Mutating a minibinder against a Shewanella OmpA family protein

The target was an OmpA family protein from an unclassified Shewanella, possibly a single domain of it: MRIFSVLLAFVAMSANASCLNGEHLGEVEFSINSSYFSGQGQQLLNQVNSPTASKASADGYLLLQFSAGLDTSDEKLKDYNKWLAQRRIERIKHYLTTQAFNAPIISRILTVENTQVRSVQLYWCPALAPDISLAE

The starting minibinder was: GNLDEEEIDIDWGGKKFSVSGVENVSASKDSITLEFDDGDKLKLYYDDDEIYAESKDPKNKEIAEAILEILQ

Predicted structure:
Amino acid sequence: MRIFSVLLAFVAMSANASCLNGEHLGEVEFSINSSYFSGQGQQLLNQVNSPTASKASADGYLLLQFSAGLDTSDEKLKDYNKWLAQRRIERIKHYLTTQAFNAPIISRILTVENTQVRSVQLYWCPALAPDISLAE
Amino acid sequence: GNLDEEEIDIDWGGKKFSVSGVENVSASKDSITLEFDDGDKLKLYYDDDEIYAESKDPKNKEIAEAILEILQ
């Protein structure tokens, strides 16, 4: 009965805002030690909420994911990296708000040992097909 | 971290809150459903500039009330 630890790890791996049928929309890149993004990031965010490709008319949610270097023994660096990741995500959410984006935005920070890529990944997670339980 | 430390942040209609222990999030018309790691579900609606929660499971009623208090 000591081998069922694999089941616990499997459940943890399937946890949270994993977007099974999600569409990868792209990424917003940041320079080292910056929480501001460039016009390239703005262009992506404008496309997310464009009138012809607007996700606001479809049921679903926007997922934002950022991998941060939080797996470190340097507690001050860990705190700084988490704070910076939060600010990067918040600036993206703020920009979308100014563009009248009204779908739910779900965000999370993934823990990694070291990050060589400083970008927030964007996914559109559409509504699932009608559930048979809803027909009951 | 805690054992349920994988938090997600939800921003909807200018309202913000965080939830731990969420295994999956699905969407339907005007709602999202949070599925927790114990299989419980909580459905969140956005209507008329408010978020409200609905659950048929007594355990999720406490979670729904806690979320609604945060949003007040």
């Amino acid at each position: 009965m000591r081998i069922f630890s694999v089941l616990l790890a499997f459940v943890a791996m399937s946890a949270n805002a994993s977007c099974l049928n999600g569409e990868h929309l792209g990424e917003v890149e940041f320079s080292i030690n910056s929480s501001y993004f460039s016009g390239q990031g703005q262009q992506l965010l404008n496309q997310v909420n464009s009138p012809t490709a607007s996700k606001a008319s479809a049921d679903g949610y926007l997922l934002l994911q950022f991998s941060a270097g939080l797996d470190t023994s340097d507690e001050k660096l860990k705190d700084y990296n988490k704070w910076l990741a939060q600010r990067r995500i918040e600036r993206i959410k703020h920009y979308l708000t100014t563009q009248a984006f009204n779908a739910p935005i779900i965000s999370r920070i993934l823990t990694v040992e070291n990050t060589q890529v400083r970008s927030v990944q964007l996914y559109w997670c559409p509504a699932l097909a009608p559930d048979i339980s809803l027909a009951e | 971290g805690n054992l349920d430390e994988e938090e997600i942040d939800i921003d909807w209609g200018g309202k913000k809150f965080s939830v731990s222990g969420v295994e999956n999030v699905s969407a339907s018309k005007d709602s999202i459903t949070l599925e927790f790691d114990d299989g419980d579900k909580l459905k969140l609606y956005y209507d008329d500039d408010e978020i409200y929660a609905e659950s048929k499971d007594p355990k999720n009623k406490e979670i729904a009330e806690a979320i609604l208090e945060i949003l007040q």

Every structure and outcome here came from computational prediction, with nothing measured in an assay.

Round 1 changed the binder's leucine 3 to tyrosine. It scored about level with the starting design, which remained the baseline. Neither side chain made steady contact with the target from this loop, and the binder's Glu6 lost its salt bridge to target Arg108 at no apparent cost.

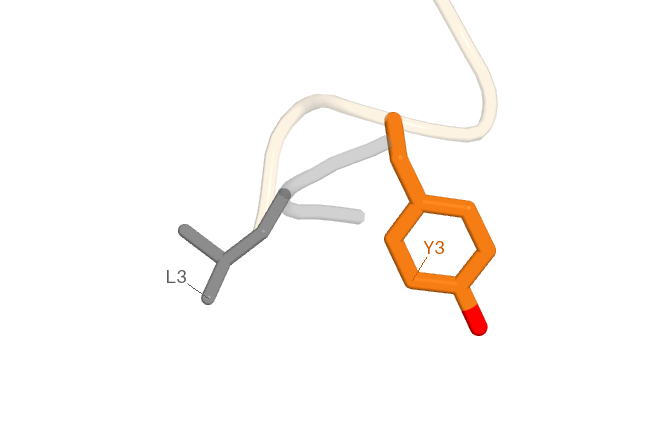
Leucine 3 to tyrosine, with the old binder laid onto the new pose; close-ups show old side chains in gray, new ones in orange and target residues in blue, though none is near enough here. Dashes in these pictures mark polar contacts in a single prediction; some don't hold up in repeat predictions, and the text doesn't count them.

Round 2 combined isoleucine 8 to leucine, aspartate 9 to glutamine, aspartate 11 to phenylalanine and aspartate 30 to histidine. Predicted binding was far weaker, and the binder could not be placed reliably. In its first strand, Ile8 had rested against target Ile106 and Arg108, while Asp11 had paired with target Lys93. Phenylalanine cannot form that salt bridge, though any of the four mutations may have contributed.

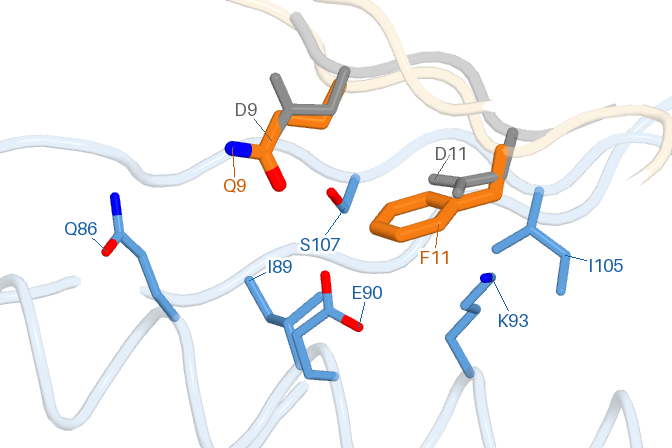
Aspartate 11 to phenylalanine and aspartate 9 to glutamine, with target Glu90, Lys93, Ile105 and Ser107.

Round 3 tried glutamate 7 to aspartate, aspartate 11 to glutamate, lysine 16 to arginine and lysine 29 to leucine. This variant scored below the baseline. Binder positions 11 and 16 kept their salt bridges, but the longer Glu11 came near target Glu90, where like charges may have repelled. The pose also shifted, and binder Glu6 lost its pairing with target Arg108.

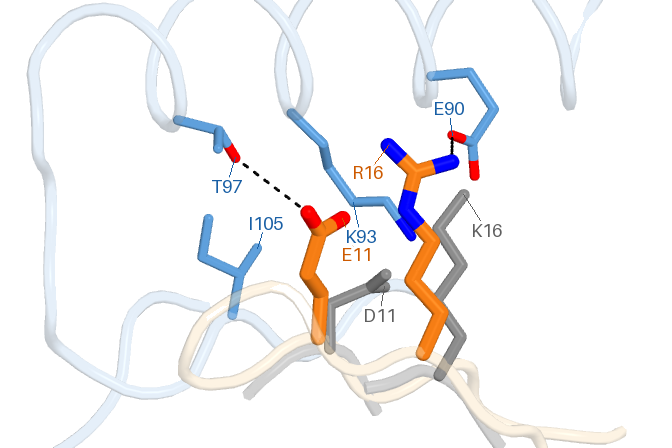
Aspartate 11 to glutamate and lysine 16 to arginine, with target Glu90, Lys93, Thr97 and Ile105.

Round 4 changed serine 26 to asparagine, giving a better predicted binder that became the baseline. In the third strand, Ser26 had simply leaned against target Leu128. Asparagine kept that contact and added a hydrogen bond to the leucine's backbone, so its longer reach plausibly explains the gain. The binder also moved, its Ala27 meeting target Pro104 while giving up contact with target Ala127 and a backbone hydrogen bond to Leu128.

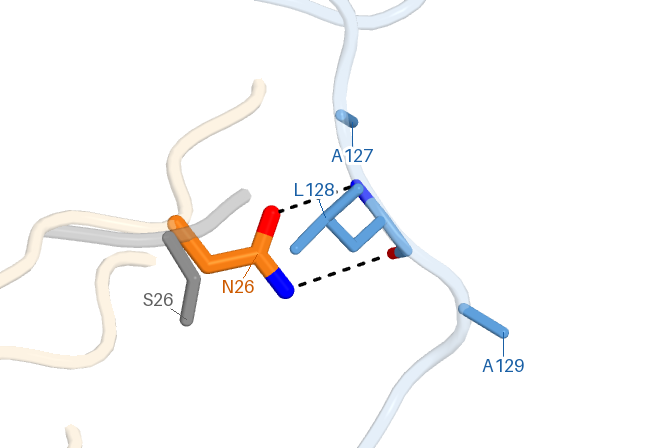
Serine 26 to asparagine, beside target Ala127, Leu128 and Ala129.

Round 5 brought together leucine 3 to tyrosine, aspartate 9 to glutamate, isoleucine 51 to valine and alanine 66 to glutamate. The variant outperformed the baseline in silico, and all four mutations were carried forward. In the first strand, Glu9 kept the backbone hydrogen bond to target Ser107 and gained a salt bridge to target Lys93, despite approaching the target's Glu90. That bridge is the likeliest explanation, although it was not tested alone. Binder Tyr3 only grazed the target, and positions 51 and 66 made no lasting contact.

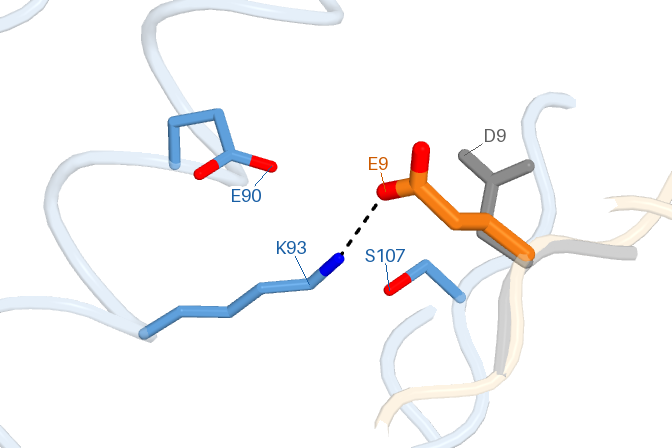
Aspartate 9 to glutamate, with target Glu90, Lys93 and Ser107.

Round 6 changed tryptophan 12 to leucine, and predicted binding weakened. Both side chains lay against target Pro104 from the first strand. A broad aromatic ring probably covers proline better than leucine can, and new contacts elsewhere did not make up the difference.

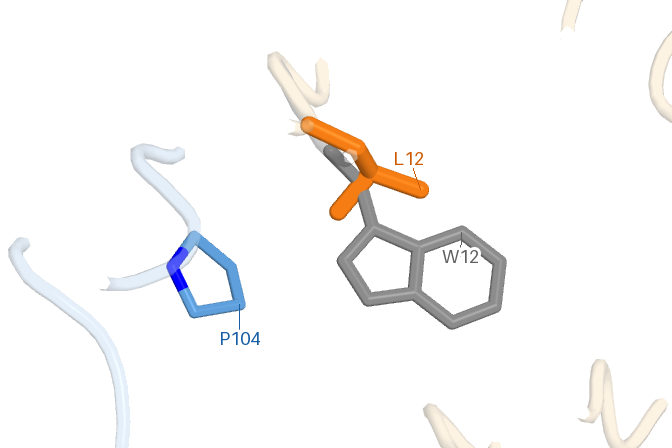
Tryptophan 12 to leucine, next to target Pro104.

Round 7 took lysine 16 to tyrosine. Predicted binding was essentially unchanged, and the baseline stood. The mutation removed a salt bridge between the binder's second strand and target Glu90, suggesting that this pairing contributed little.

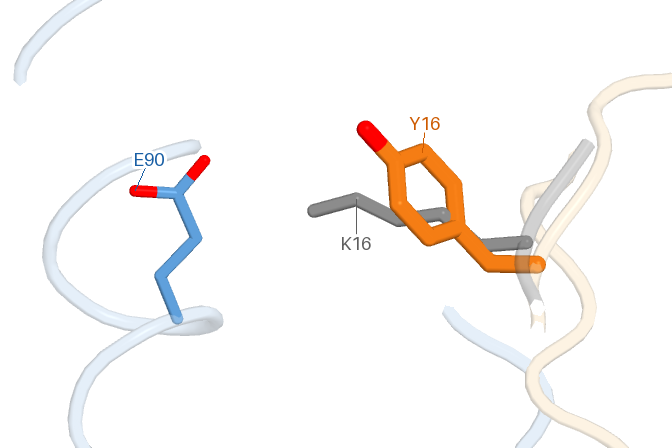
Lysine 16 to tyrosine, with target Glu90.

Round 8 combined asparagine 2 to threonine, glutamate 7 to leucine, tryptophan 12 to leucine and serine 28 to asparagine. It underperformed in silico. In a shifted pose, the binder's early residues picked up contacts, including Leu7 with target Ile109. However, binder Ile8 came away from target Ile106 and Arg108, and binder Val25 from target Tyr61. Those losses may have mattered, as may Leu12, which had already been unfavorable alone.

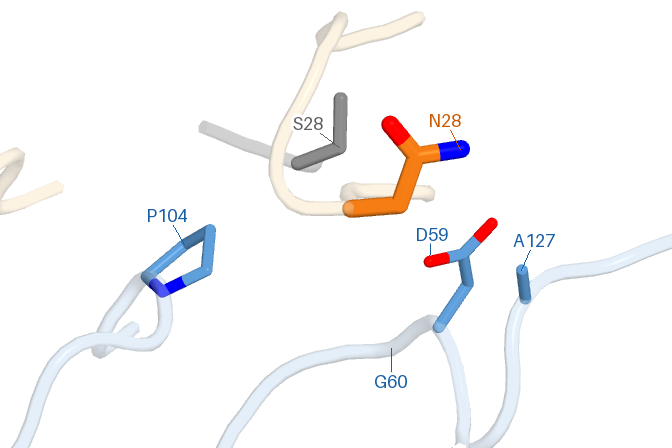
Serine 28 to asparagine, with target Asp59, Gly60, Pro104 and Ala127.

Round 9 tried glutamate 6 to histidine, lysine 16 to serine, asparagine 24 to phenylalanine and threonine 33 to histidine. It roughly tied with the baseline and was not kept. In the third strand, Phe24 settled against target Ser18, Leu20, Leu128 and Ser133, while His33 in the fourth reached target Leu134. The added packing may have been offset by binder Val25 parting from target Tyr61.

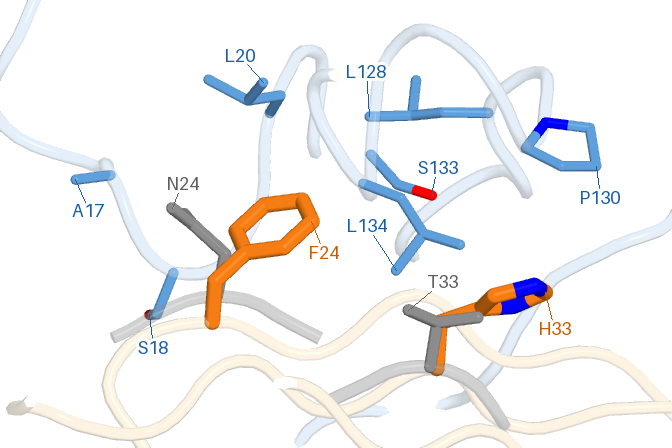
Asparagine 24 to phenylalanine and threonine 33 to histidine, with target Ser18, Leu20, Leu128, Ser133 and Leu134.

Round 10 changed threonine 33 to valine, which made no appreciable difference to predicted binding and left the baseline in place. Neither of these similarly shaped side chains consistently reached the target from the fourth strand.

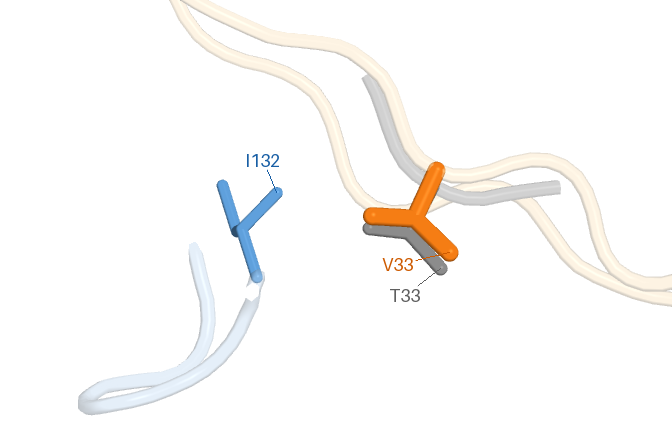
Threonine 33 to valine, with target Ile132.

Round 11 combined glutamate 6 to leucine, isoleucine 10 to glutamine, tryptophan 12 to phenylalanine and lysine 16 to arginine. The variant scored far below the baseline and yielded no trustworthy pose. Binder Ile10 and Trp12 had covered target Ile106 and Pro104, respectively. Making one polar and the other smaller could have undermined this hydrophobic patch, but the individual effects cannot be separated.

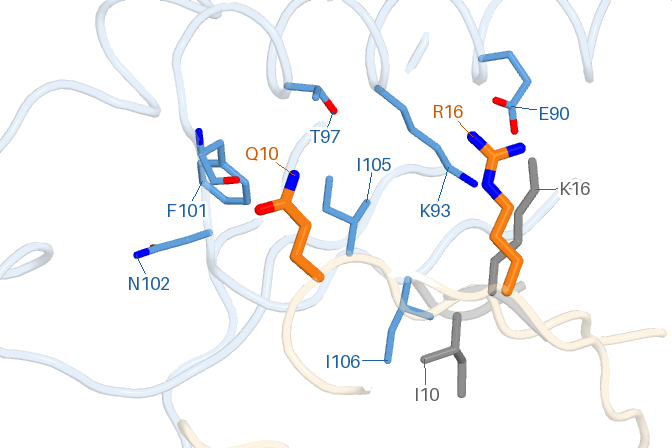
Isoleucine 10 to glutamine and lysine 16 to arginine, laid onto the baseline's pose, with target residues including Glu90, Lys93 and Ile106.

Round 12 changed tyrosine 3 to arginine, glutamate 6 to serine, lysine 16 to tyrosine and valine 25 to threonine. The result was a much poorer predicted binder. The third strand's Val25 had touched both Tyr61 and Ile106 of the target, whereas threonine retained only Ile106. A hydroxyl in this nonpolar spot is a reasonable suspect, since Tyr16 alone had been neutral and binder positions 3 and 6 had little or no contact to lose.

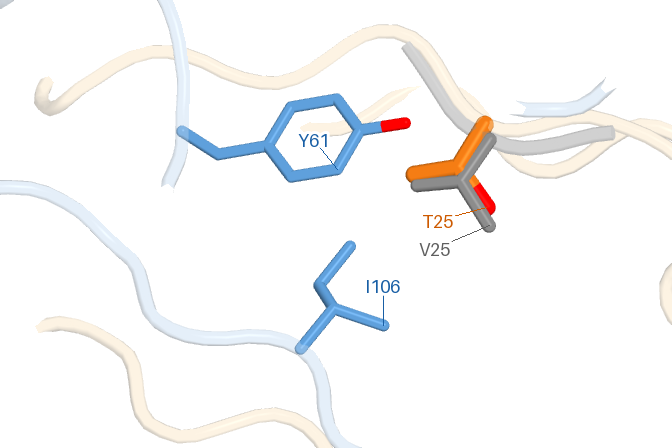
Valine 25 to threonine, with target Tyr61 and Ile106.

Round 13 tried isoleucine 10 to valine, valine 22 to tyrosine, valine 25 to asparagine and alanine 27 to asparagine. Predicted binding fell sharply. The binder adopted a different pose, in which its Val10 still met target Ile106 but neither new asparagine held a contact. Both had replaced nonpolar residues lying against target Tyr61, again suggesting that this surface is a poor match for polar groups.

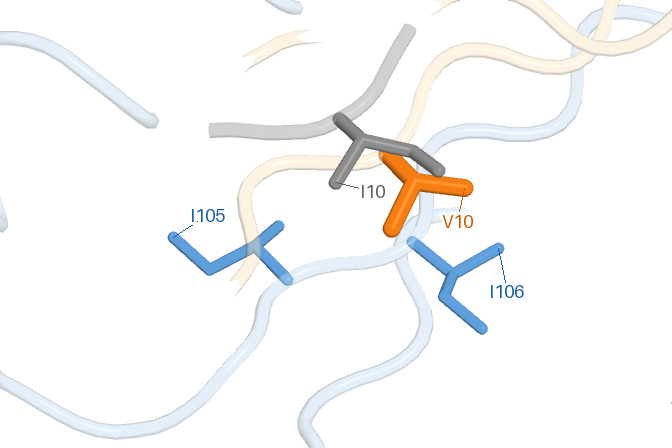
Isoleucine 10 to valine, with target Ile105 and Ile106.

Round 14 combined glutamate 7 to glutamine, glutamate 23 to lysine, alanine 27 to glycine and serine 28 to alanine. It underperformed by a wide margin in silico. The binder sat differently, with its Gln7 forming a backbone hydrogen bond to target Ile109, while its positions 27 and 28 lost hold of target Tyr61 and Asp59. Glycine removes a methyl group and adds flexibility, which may have loosened the third strand.

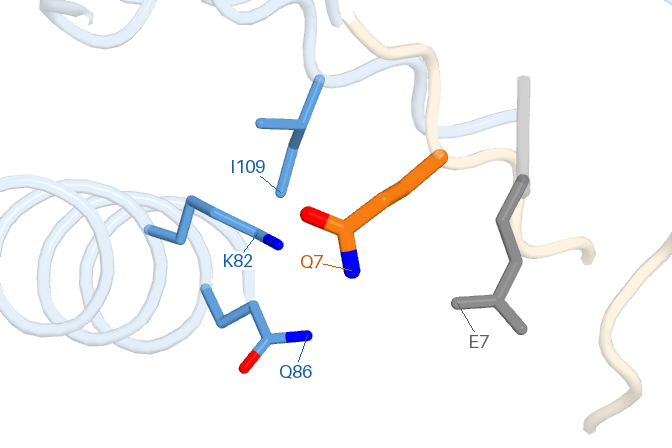
Glutamate 7 to glutamine, with target Lys82, Gln86 and Ile109.

Round 15 changed glutamate 7 to methionine, glutamate 9 to arginine, aspartate 11 to serine and lysine 29 to arginine. This was a poorer predicted binder than the baseline. Binder positions 9 and 11 kept their backbone hydrogen bonds, but both salt bridges to target Lys93 disappeared. Ser11 offered that lysine a hydrogen bond and Arg9 lay against target Gln86, apparently too little to replace the charge pairing.

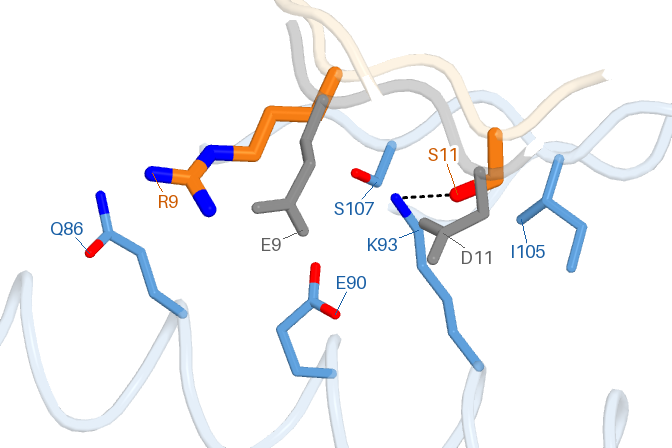
Glutamate 9 to arginine and aspartate 11 to serine, with target Gln86, Glu90, Lys93, Ile105 and Ser107.

Round 16 took lysine 16 to serine. It scored on a par with the baseline and was not adopted. Serine gave up the salt bridge to target Glu90 and merely brushed target Lys93, further evidence that the bridge was dispensable.

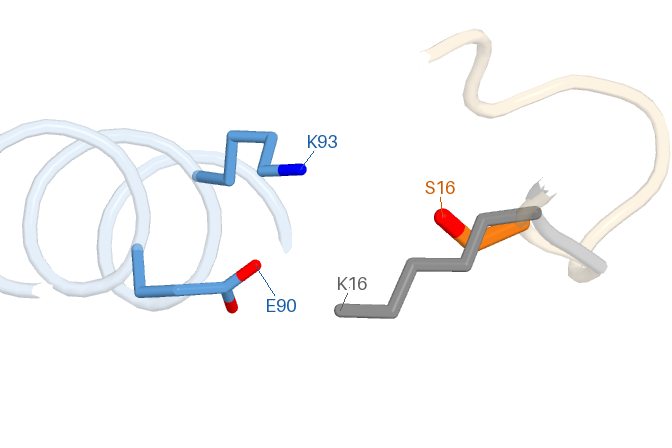
Lysine 16 to serine, with target Glu90 and Lys93.

The best design overall came from round 5, and its predicted binding was far stronger than that of the starting design. It carried Tyr3, Glu9, Asn26, Val51 and Glu66, and its interface was modelled with confidence.

Its sequence was: GNYDEEEIEIDWGGKKFSVSGVENVNASKDSITLEFDDGDKLKLYYDDDEVYAESKDPKNKEIAEEILEILQ

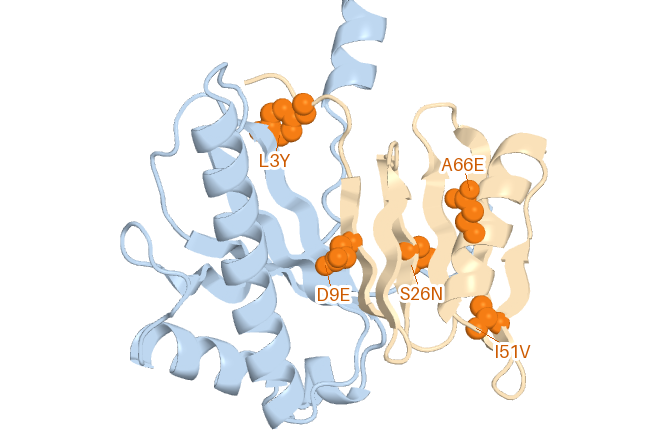
The final complex, with the target in pale blue, the binder in pale orange and side chains that differ from the start as orange spheres.

For this target, the predictions favor a binder whose first strand pairs, through backbone hydrogen bonds at positions 9 and 11, with target Ser107 and Ile105. Acidic side chains there, Glu9 and Asp11, suit Lys93 on the target's helix. Alternating with them, hydrophobic Ile8 and Ile10 cover target Ile106, and the large aromatic Trp12 covers target Pro104. In the third strand, the predictions favor small nonpolar residues, Val25 and Ala27, against target Tyr61, with Asn26 hydrogen bonding to the backbone of target Leu128.

Single mutations support the binder's Trp12 and Asn26 directly, while the other preferences are inferred from combinations. Binder positions 16 and 33 appear tolerant. The changes to avoid, as far as the predictions go, are leucine at 12, polar side chains at 10, 25 or 27, glycine at 27, and removal of the acids facing target Lys93.